# Tuning an antibody against a MoaD/ThiS family protein

The surface this antibody Fv covers is mostly helical and rich in charge, with arginines and acidic side chains set among a few small hydrophobic residues and neighboring loops. It belongs to a MoaD/ThiS family protein from Actinomycetota.

Target sequence: MITVRFFAAAADAAGTESLELDASGLESVGAVAEQLADRFGGELRRVIDRSSFLLNGERVETVHSIAPGDAIDVLPPFAGG

Starting antibody: VH: QVQLLQGGAGLLKPSETLSLTCAVYGGSVTDFYYSWIRQPPGKGLEWIGEIYRRGSTMYNPSLESRISISVDTSKNQVFLRVRFVTAADTAVYFCSGIYTTEGGKERRDIWGQGTMVTVSS VL: DIVMTQSPLSLPVTPGEPASISCRSSQSLLISDGNSLLVWYLQKPGQAPHLLIYLASNLASGVPGRFSGSGSGTDFTLKISRVEVEDVGVYYCMQDWSAPLTFGQGTKLEIK

The predicted pose of the binder on its target:
Amino acid sequence: MITVRFFAAAADAAGTESLELDASGLESVGAVAEQLADRFGGELRRVIDRSSFLLNGERVETVHSIAPGDAIDVLPPFAGG
Amino acid sequence: QVQLLQGGAGLLKPSETLSLTCAVYGGSVTDFYYSWIRQPPGKGLEWIGEIYRRGSTMYNPSLESRISISVDTSKNQVFLRVRFVTAADTAVYFCSGIYTTEGGKERRDIWGQGTMVTVSS
Amino acid sequence: DIVMTQSPLSLPVTPGEPASISCRSSQSLLISDGNSLLVWYLQKPGQAPHLLIYLASNLASGVPGRFSGSGSGTDFTLKISRVEVEDVGVYYCMQDWSAPLTFGQGTKLEIK
């Protein structure tokens, strides 16, 4: 199980601020992002495509591996103001 | 039964700001996310942007610098503004309310009647 | 941007006969559950578009059973098993995969 937290437009598009995800068979942040995009439809996919990710508080690229108990933050880009 | 009724000015001069409304009847504006789509006379459809239930927006990059979409929950309305209009902005403008369940497995769309906008000198 | 290409652009039909409209995307719209993020709309004369099909093959509520959608990935088809006079209008496919959301050019179905 991993914890996913959605911020700003990602929370809006997902309809929640967080969820627990069974990541069995998922090996990377990118694989998790793709599963989230598929689960919540095109709206979240559009936001995720423009987002960066934190893994346990640190900025990572989508190829970064994951482990049970990890926390992933979905951070859309700053829109100004 | 939820319905969308569109309003706003239809005739503009170049450089003016287009302001359109989309009023929600028979339900709450927060029940849907909303999309604005335009159609130049005799032409196809162009997506302008969308606004999610909590107010976050996603815009067509080609228009992003000139548009804003917003919701006023107290008026139960969705708004579109397009700044610095030109003749290229002449079109019928539609608002659409979209309801989906998780994964898009169920989907329902409601559409306003359209507002014709003409930009002339 | 994802380019959506429809064919034919004009489709004259005789009532009671079948009709078929093709839509192709410049990249795959397939998601991991096997669905494709492809929507079909009909715009009847003088009206706003209305939803016919979502996820490439799911018929929207209130849409007659003579309509069906098929295809996956990049190639999609809308079929009407027996055209009725009320089916006239312009049919659009739209990709719901990435912003900007984009439409095909439209297929004008008309009675000959």

The prefixes H: and L: mark the antibody's heavy and light chains, and unprefixed residues belong to the target. Numbering runs sequentially along each chain. Each mutant was built on the best design so far, called the parent, and compared with it. All structures and effects on binding were computed, not measured.

## 1. H:S56D/L:S98R

Put simply, H:S56D/L:S98R was predicted to make the antibody stick far less tightly. In CDR-H2, H:Ser56 had touched Ala9 and hydrogen-bonded to Asp12, so an aspartate there probably faced charge repulsion. L:Ser98 had only grazed Arg46 and Asp49. The mutant could not be placed reliably, leaving each swap's share unknown.

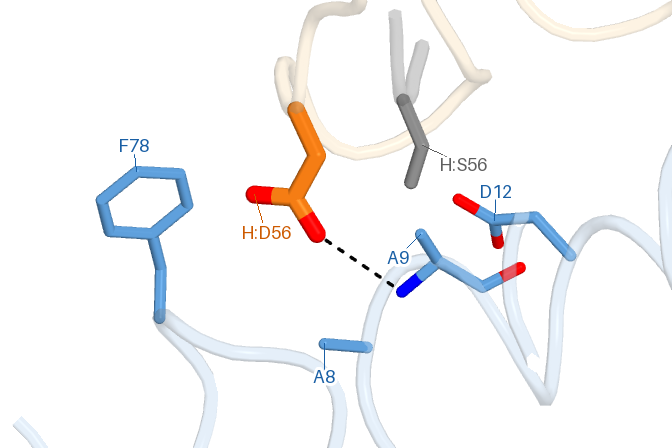
H:S56D near Ala9 and Asp12, with the old side chain in gray, the new one in orange and target residues in blue. Here and below, any dashes link polar atoms that lie close in one sampled model; the discussion ignores those that don't recur across predictions.

## 2. H:R54Y/L:L101N

The computed effect of H:R54Y/L:L101N was strongly unfavorable, with no dependable binding mode. H:Arg54 had contacted Asp12 and formed a salt bridge with Glu17, while L:Leu101 in CDR-L3 had leaned against Arg46. Tyrosine lacks the positive charge, and asparagine offers little hydrophobic surface, so either could have contributed.

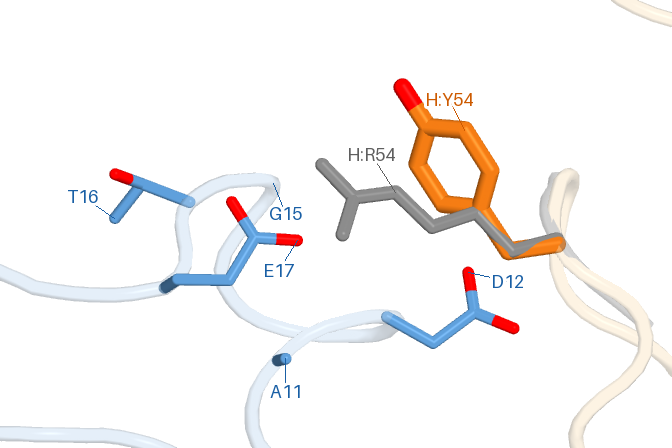
H:R54Y near Asp12 and Glu17, overlaid on the parent's pose.

## 3. H:Y52F/H:G55T

The H:Y52F/H:G55T mutant showed much poorer predicted binding, and its position was uncertain. H:Tyr52 had rested on Asp12, Ala13 and Glu43, and the H:Gly55 backbone had bonded to Asp12. Phenylalanine removed a hydroxyl, while branched threonine may have strained a turn suited to glycine.

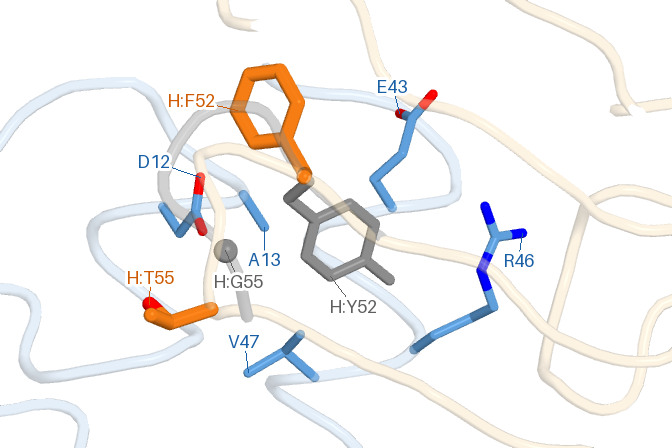
H:Y52F/H:G55T near Asp12, Ala13 and Glu43, overlaid on the parent's pose.

## 4. H:Y33N/L:L101G

Once H:Y33N/L:L101G was introduced, the model became a far weaker binder without a trustworthy pose. H:Tyr33 in CDR-H1 had both touched and hydrogen-bonded to Glu43. Shortening it while stripping away the leucine beside Arg46 plausibly hollowed out the interface.

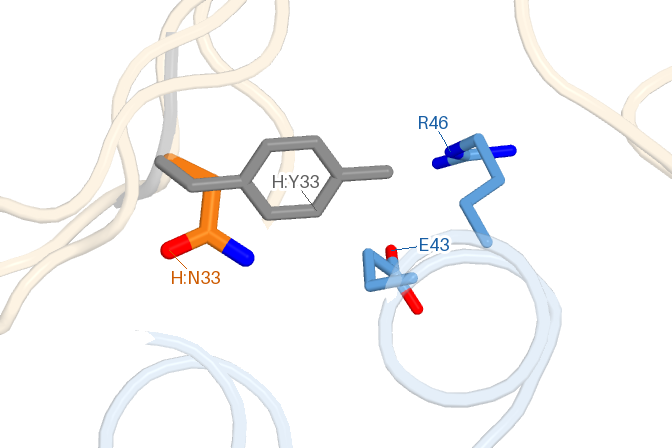
H:Y33N near Glu43 and Arg46, overlaid on the parent's pose.

## 5. H:E50W/H:R54N

With H:E50W/H:R54N, predicted affinity fell far below the parent's, and no clear docking emerged. Both swaps removed salt-bridge partners, H:Glu50 for Arg46 and H:Arg54 for Glu17. The bulky tryptophan may also have crowded Arg46.

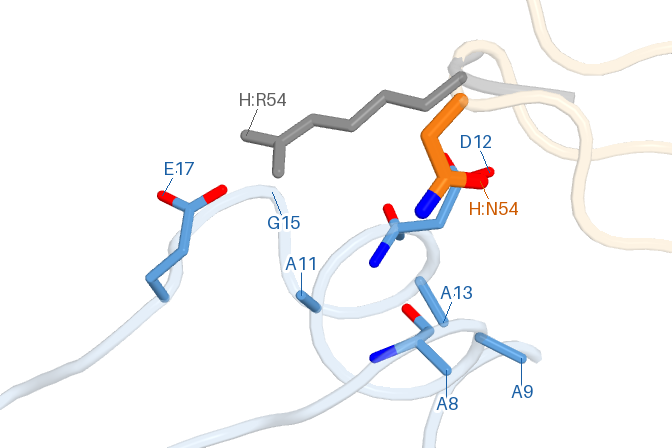
H:R54N near Asp12 and Glu17, overlaid on the parent's pose.

## 6. H:Y52Q/H:Y59W

Expected affinity after H:Y52Q/H:Y59W was reduced. H:Gln52 kept the Asp12 contact but lost Ala13 and Glu43, and the bond from H:Tyr33 to Glu43 disappeared. Position 59 went from brushing Arg50 to touching the target's terminal Gly80 and Gly81, apparently poor compensation for the ring at 52.

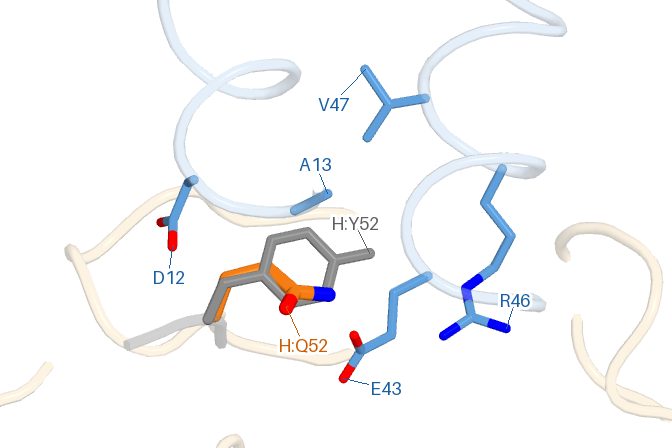
H:Y52Q near Asp12, Ala13 and Glu43.

## 7. H:E50R/H:G103P/L:I31E

In the model, H:E50R/H:G103P/L:I31E loosened the antibody's grip severely and left its placement unresolved. Arginine replaced the acidic partner of Arg46, and glutamate replaced an isoleucine lying against Asp38, inviting repulsion at both sites. Proline also stiffened CDR-H3 where it skimmed Arg39, Phe40 and Gly41.

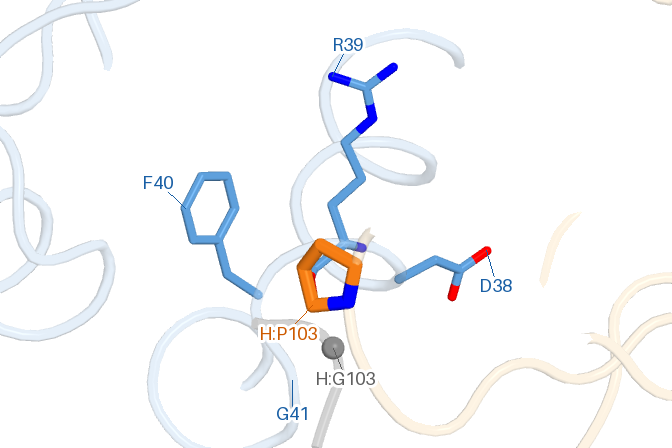
H:G103P beside Asp38, Arg39, Phe40 and Gly41.

## 8. H:Y59M/L:L101I

The predicted effect of H:Y59M/L:L101I was unfavorable. H:Tyr59 had hardly reached Arg50, and isoleucine kept the hydrophobic character of the leucine beside Arg46. Even so, the mutant lacked a convincing pose, and the contacts do not explain why.

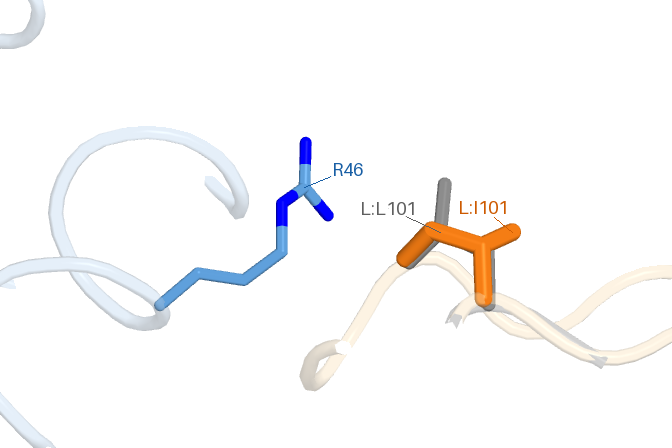
L:L101I near Arg46, overlaid on the parent's pose.

## 9. H:R54K/L:I31T

The H:R54K/L:I31T mutant showed better predicted binding and became the parent. H:Lys54 kept its contact and backbone bond with Asp12 but gave up the Glu17 salt bridge, which was evidently dispensable. L:Thr31 in CDR-L1 still touched Asp38. A smaller, polar residue may suit that acidic neighbor, though neither swap was tested alone.

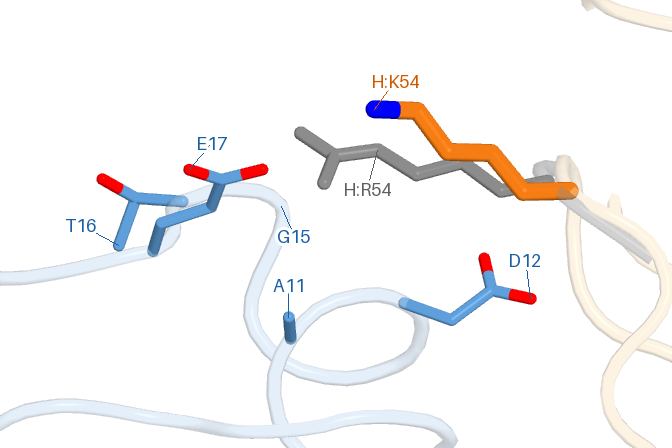
H:R54K near Asp12 and Glu17.

## 10. H:S56L/L:L101I

With H:S56L/L:L101I in place, the antibody became a weaker predicted binder. H:Leu56 touched Ala9, Val47 and Pro77 but lost both of serine's bonds to Asp12, while L:Ile101 still met Arg46. The pose shifted, pulling H:Tyr52 off Asp12 and Ala13. New bonds to Arg46 and Arg50 apparently could not replace the hold on Asp12.

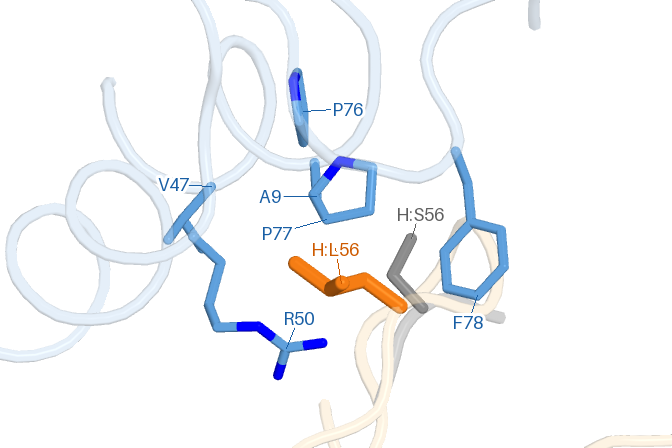
H:S56L near Ala9, Val47 and Pro77, with the parent overlaid on the mutant's pose.

## 11. H:G103Y/L:D33N/L:D96V

For H:G103Y/L:D33N/L:D96V, computed affinity rose above the parent's, and all three swaps were carried forward. H:Tyr103 kept a backbone bond to Arg39 and added contact with Asp38 and Arg39. L:Asn33 settled against Asp38, removing a like-charge pairing. The gain came although L:Val96 retained only the backbone bond to Arg46, without the salt bridge, and H:Tyr33 lost its bond to Glu43.

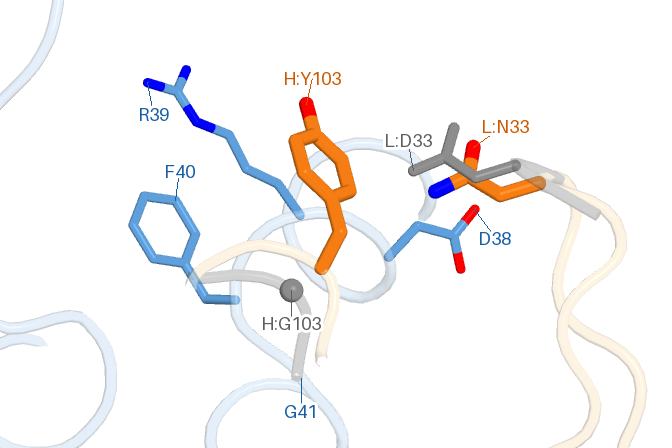
H:G103Y/L:D33N beside Asp38, Arg39, Phe40 and Gly41.

## 12. H:Y103G/L:N33D/L:W97R

Predicted affinity after H:Y103G/L:N33D/L:W97R was lower. The tyrosine's contacts with Asp38 and Arg39 went, and L:Asp33 put negative charge back beside Asp38. Where L:Trp97 had lain against Arg45, arginine now faced arginine. The two like-charge pairings probably outweighed several new hydrogen bonds.

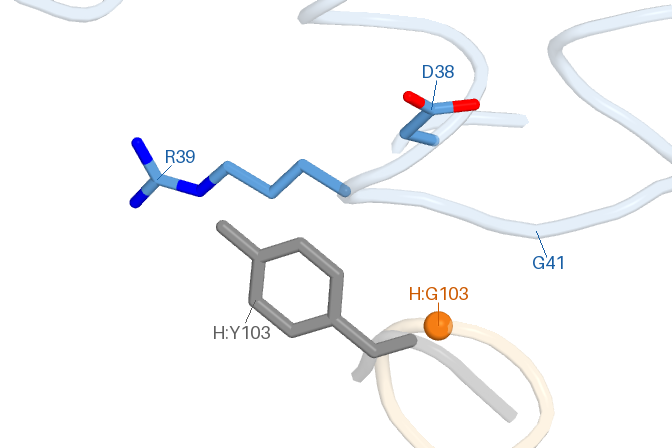
H:Y103G near Asp38, Arg39 and Gly41.

## 13. H:K54R/H:Y103G/L:V96D

Put simply, H:K54R/H:Y103G/L:V96D was predicted to stick about as well as the parent, which was retained. Salt bridges to Glu17 and Arg46 returned as the tyrosine's side-chain contacts vanished. These effects may have cancelled. Alternatively, the earlier gains came mainly from L:Thr31 and L:Asn33, the only departures from the start left in this mutant.

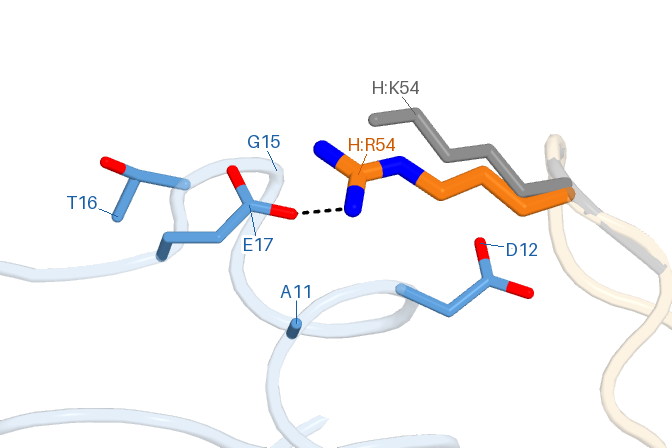
H:K54R near Asp12 and Glu17.

## 14. H:K54R/H:E102R

The modelled effect of H:K54R/H:E102R was unfavorable. H:Arg54 regained Glu17, but position 102 in CDR-H3 lost its salt bridge with Arg39 and merely grazed Phe40. H:Thr100 also lost a hydrogen bond to Glu43. Since arginine at 54 had just been tolerated, the charge reversal at 102 was the likelier cause.

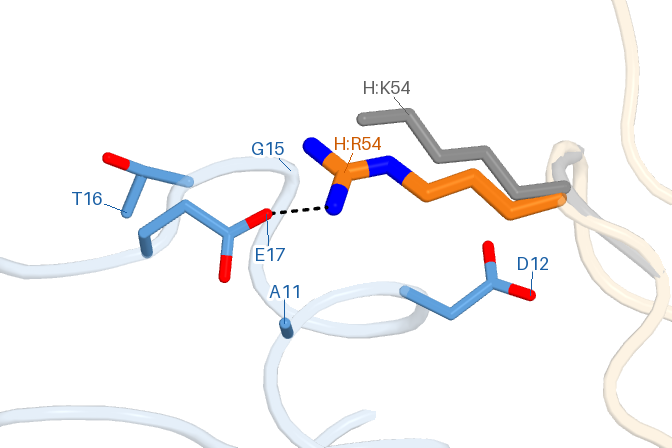
H:K54R alongside Ala11, Asp12 and Glu17.

## 15. H:T101G/H:K105E

The H:T101G/H:K105E mutant showed far better predicted binding and took over as parent. Neither CDR-H3 position had touched the target steadily, and afterward only H:Gly101 brushed Phe40. Their neighbors changed instead: H:Glu102 gained a backbone bond with Phe40, H:Thr100 met Gly41, and H:Tyr33 bonded to Arg46. Meanwhile, H:Tyr103 lost its Asp38 contact and its bond to Arg39. Glycine's flexibility or the altered charge may have let the loop settle more favorably.

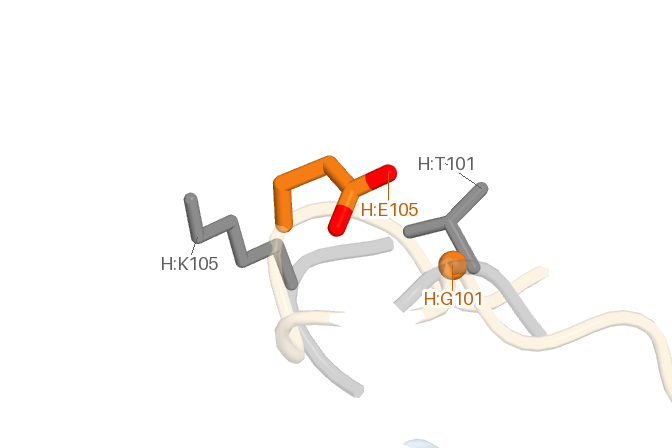
H:T101G/H:K105E, with no target residue close enough to be drawn.

## 16. H:K54H/L:W97Q

Once H:K54H/L:W97Q was introduced, the antibody was expected to be a much weaker binder, with no well-defined pose. Histidine is shorter than the lysine that had contacted Asp12 and is mostly neutral. Glutamine lacks the broad ring that had covered Arg45. Either loss could have mattered.

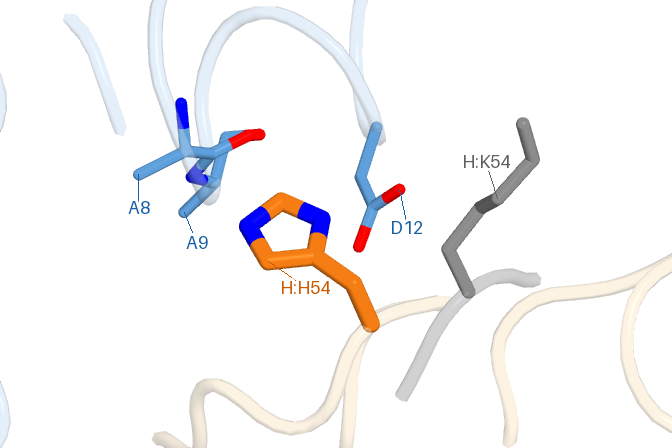
H:K54H near Ala8, Ala9 and Asp12.

## 17. H:E102R/L:V96D

With H:E102R/L:V96D, predicted affinity dropped far below the parent's. L:Asp96 restored a salt bridge to Arg46, but H:Arg102, though touching Phe40, lost both the Arg39 bridge and the Phe40 backbone bond. H:Thr100 let go of Gly41 and Glu43, and H:Tyr33 lost its bond to Arg46. Suspicion again fell on placing positive charge near Arg39.

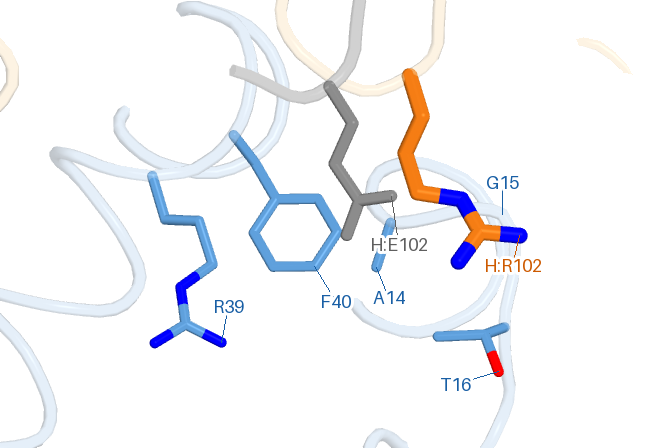
H:E102R near Arg39 and Phe40.

## 18. H:Y33F/L:L101D

Computed affinity after H:Y33F/L:L101D was sharply reduced, and the docking was unreliable. Phenylalanine lacks the hydroxyl with which H:Tyr33 had bonded to Arg46. Aspartate at L:101 might seem a natural partner for that arginine, but it removed a hydrophobic contact and may have been costly to bury.

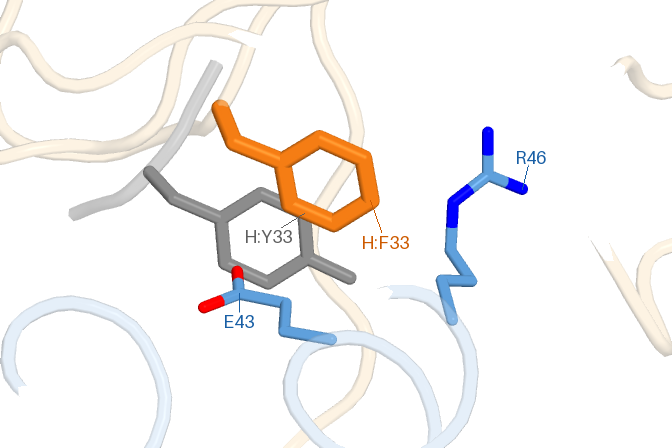
H:Y33F near Glu43 and Arg46, overlaid on the parent's pose.

## What this target wants

The best design was mutant 15, which had a confidently modelled interface and was predicted to bind far better than the start. It carried H:R54K/H:T101G/H:G103Y/H:K105E and L:I31T/L:D33N/L:D96V.

Final antibody: VH: QVQLLQGGAGLLKPSETLSLTCAVYGGSVTDFYYSWIRQPPGKGLEWIGEIYRKGSTMYNPSLESRISISVDTSKNQVFLRVRFVTAADTAVYFCSGIYTGEYGEERRDIWGQGTMVTVSS VL: DIVMTQSPLSLPVTPGEPASISCRSSQSLLTSNGNSLLVWYLQKPGQAPHLLIYLASNLASGVPGRFSGSGSGTDFTLKISRVEVEDVGVYYCMQVWSAPLTFGQGTKLEIK

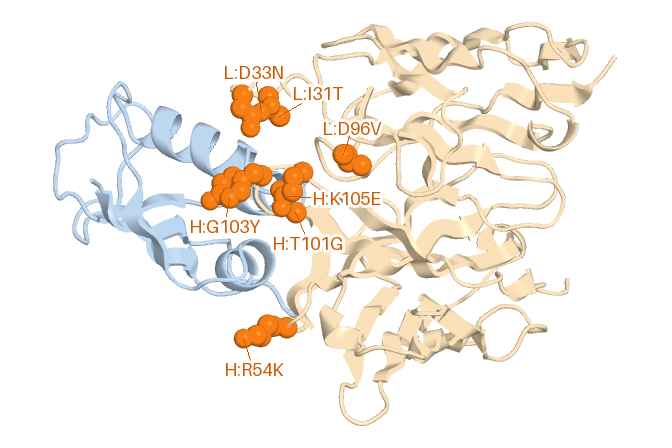
The final complex, with the target in pale blue, the antibody in pale orange and side chains that differ from the start as orange spheres.

Because swaps always came in groups, single-position preferences are inferences. Around Asp12, the predictions favor a CDR-H2 loop whose backbone bonds from positions 53 to 56 stay intact, with aromatic H:Tyr52, lysine or arginine at H:54, H:Gly55 and a small hydroxyl at H:Ser56.

Around Arg46, they favor acidic H:Glu50, the ring and hydroxyl of H:Tyr33, and hydrophobic H:Met58 and L:Leu101, with L:Trp97 covering nearby Arg45. At Asp38, they favor neutral polar residues at L:31 to L:33. For CDR-H3, they favor H:Thr100 bonding to Glu43 and acidic H:Glu102 facing Arg39, supported by the H:Gly101 and H:Glu105 pair.

The predictions argue against acids beside Asp12 or Asp38, against positive charges facing Arg39, Arg45 or Arg46, and against giving up the interface's aromatic rings or L:Leu101. Extra salt bridges to Glu17 or from L:96 appeared optional.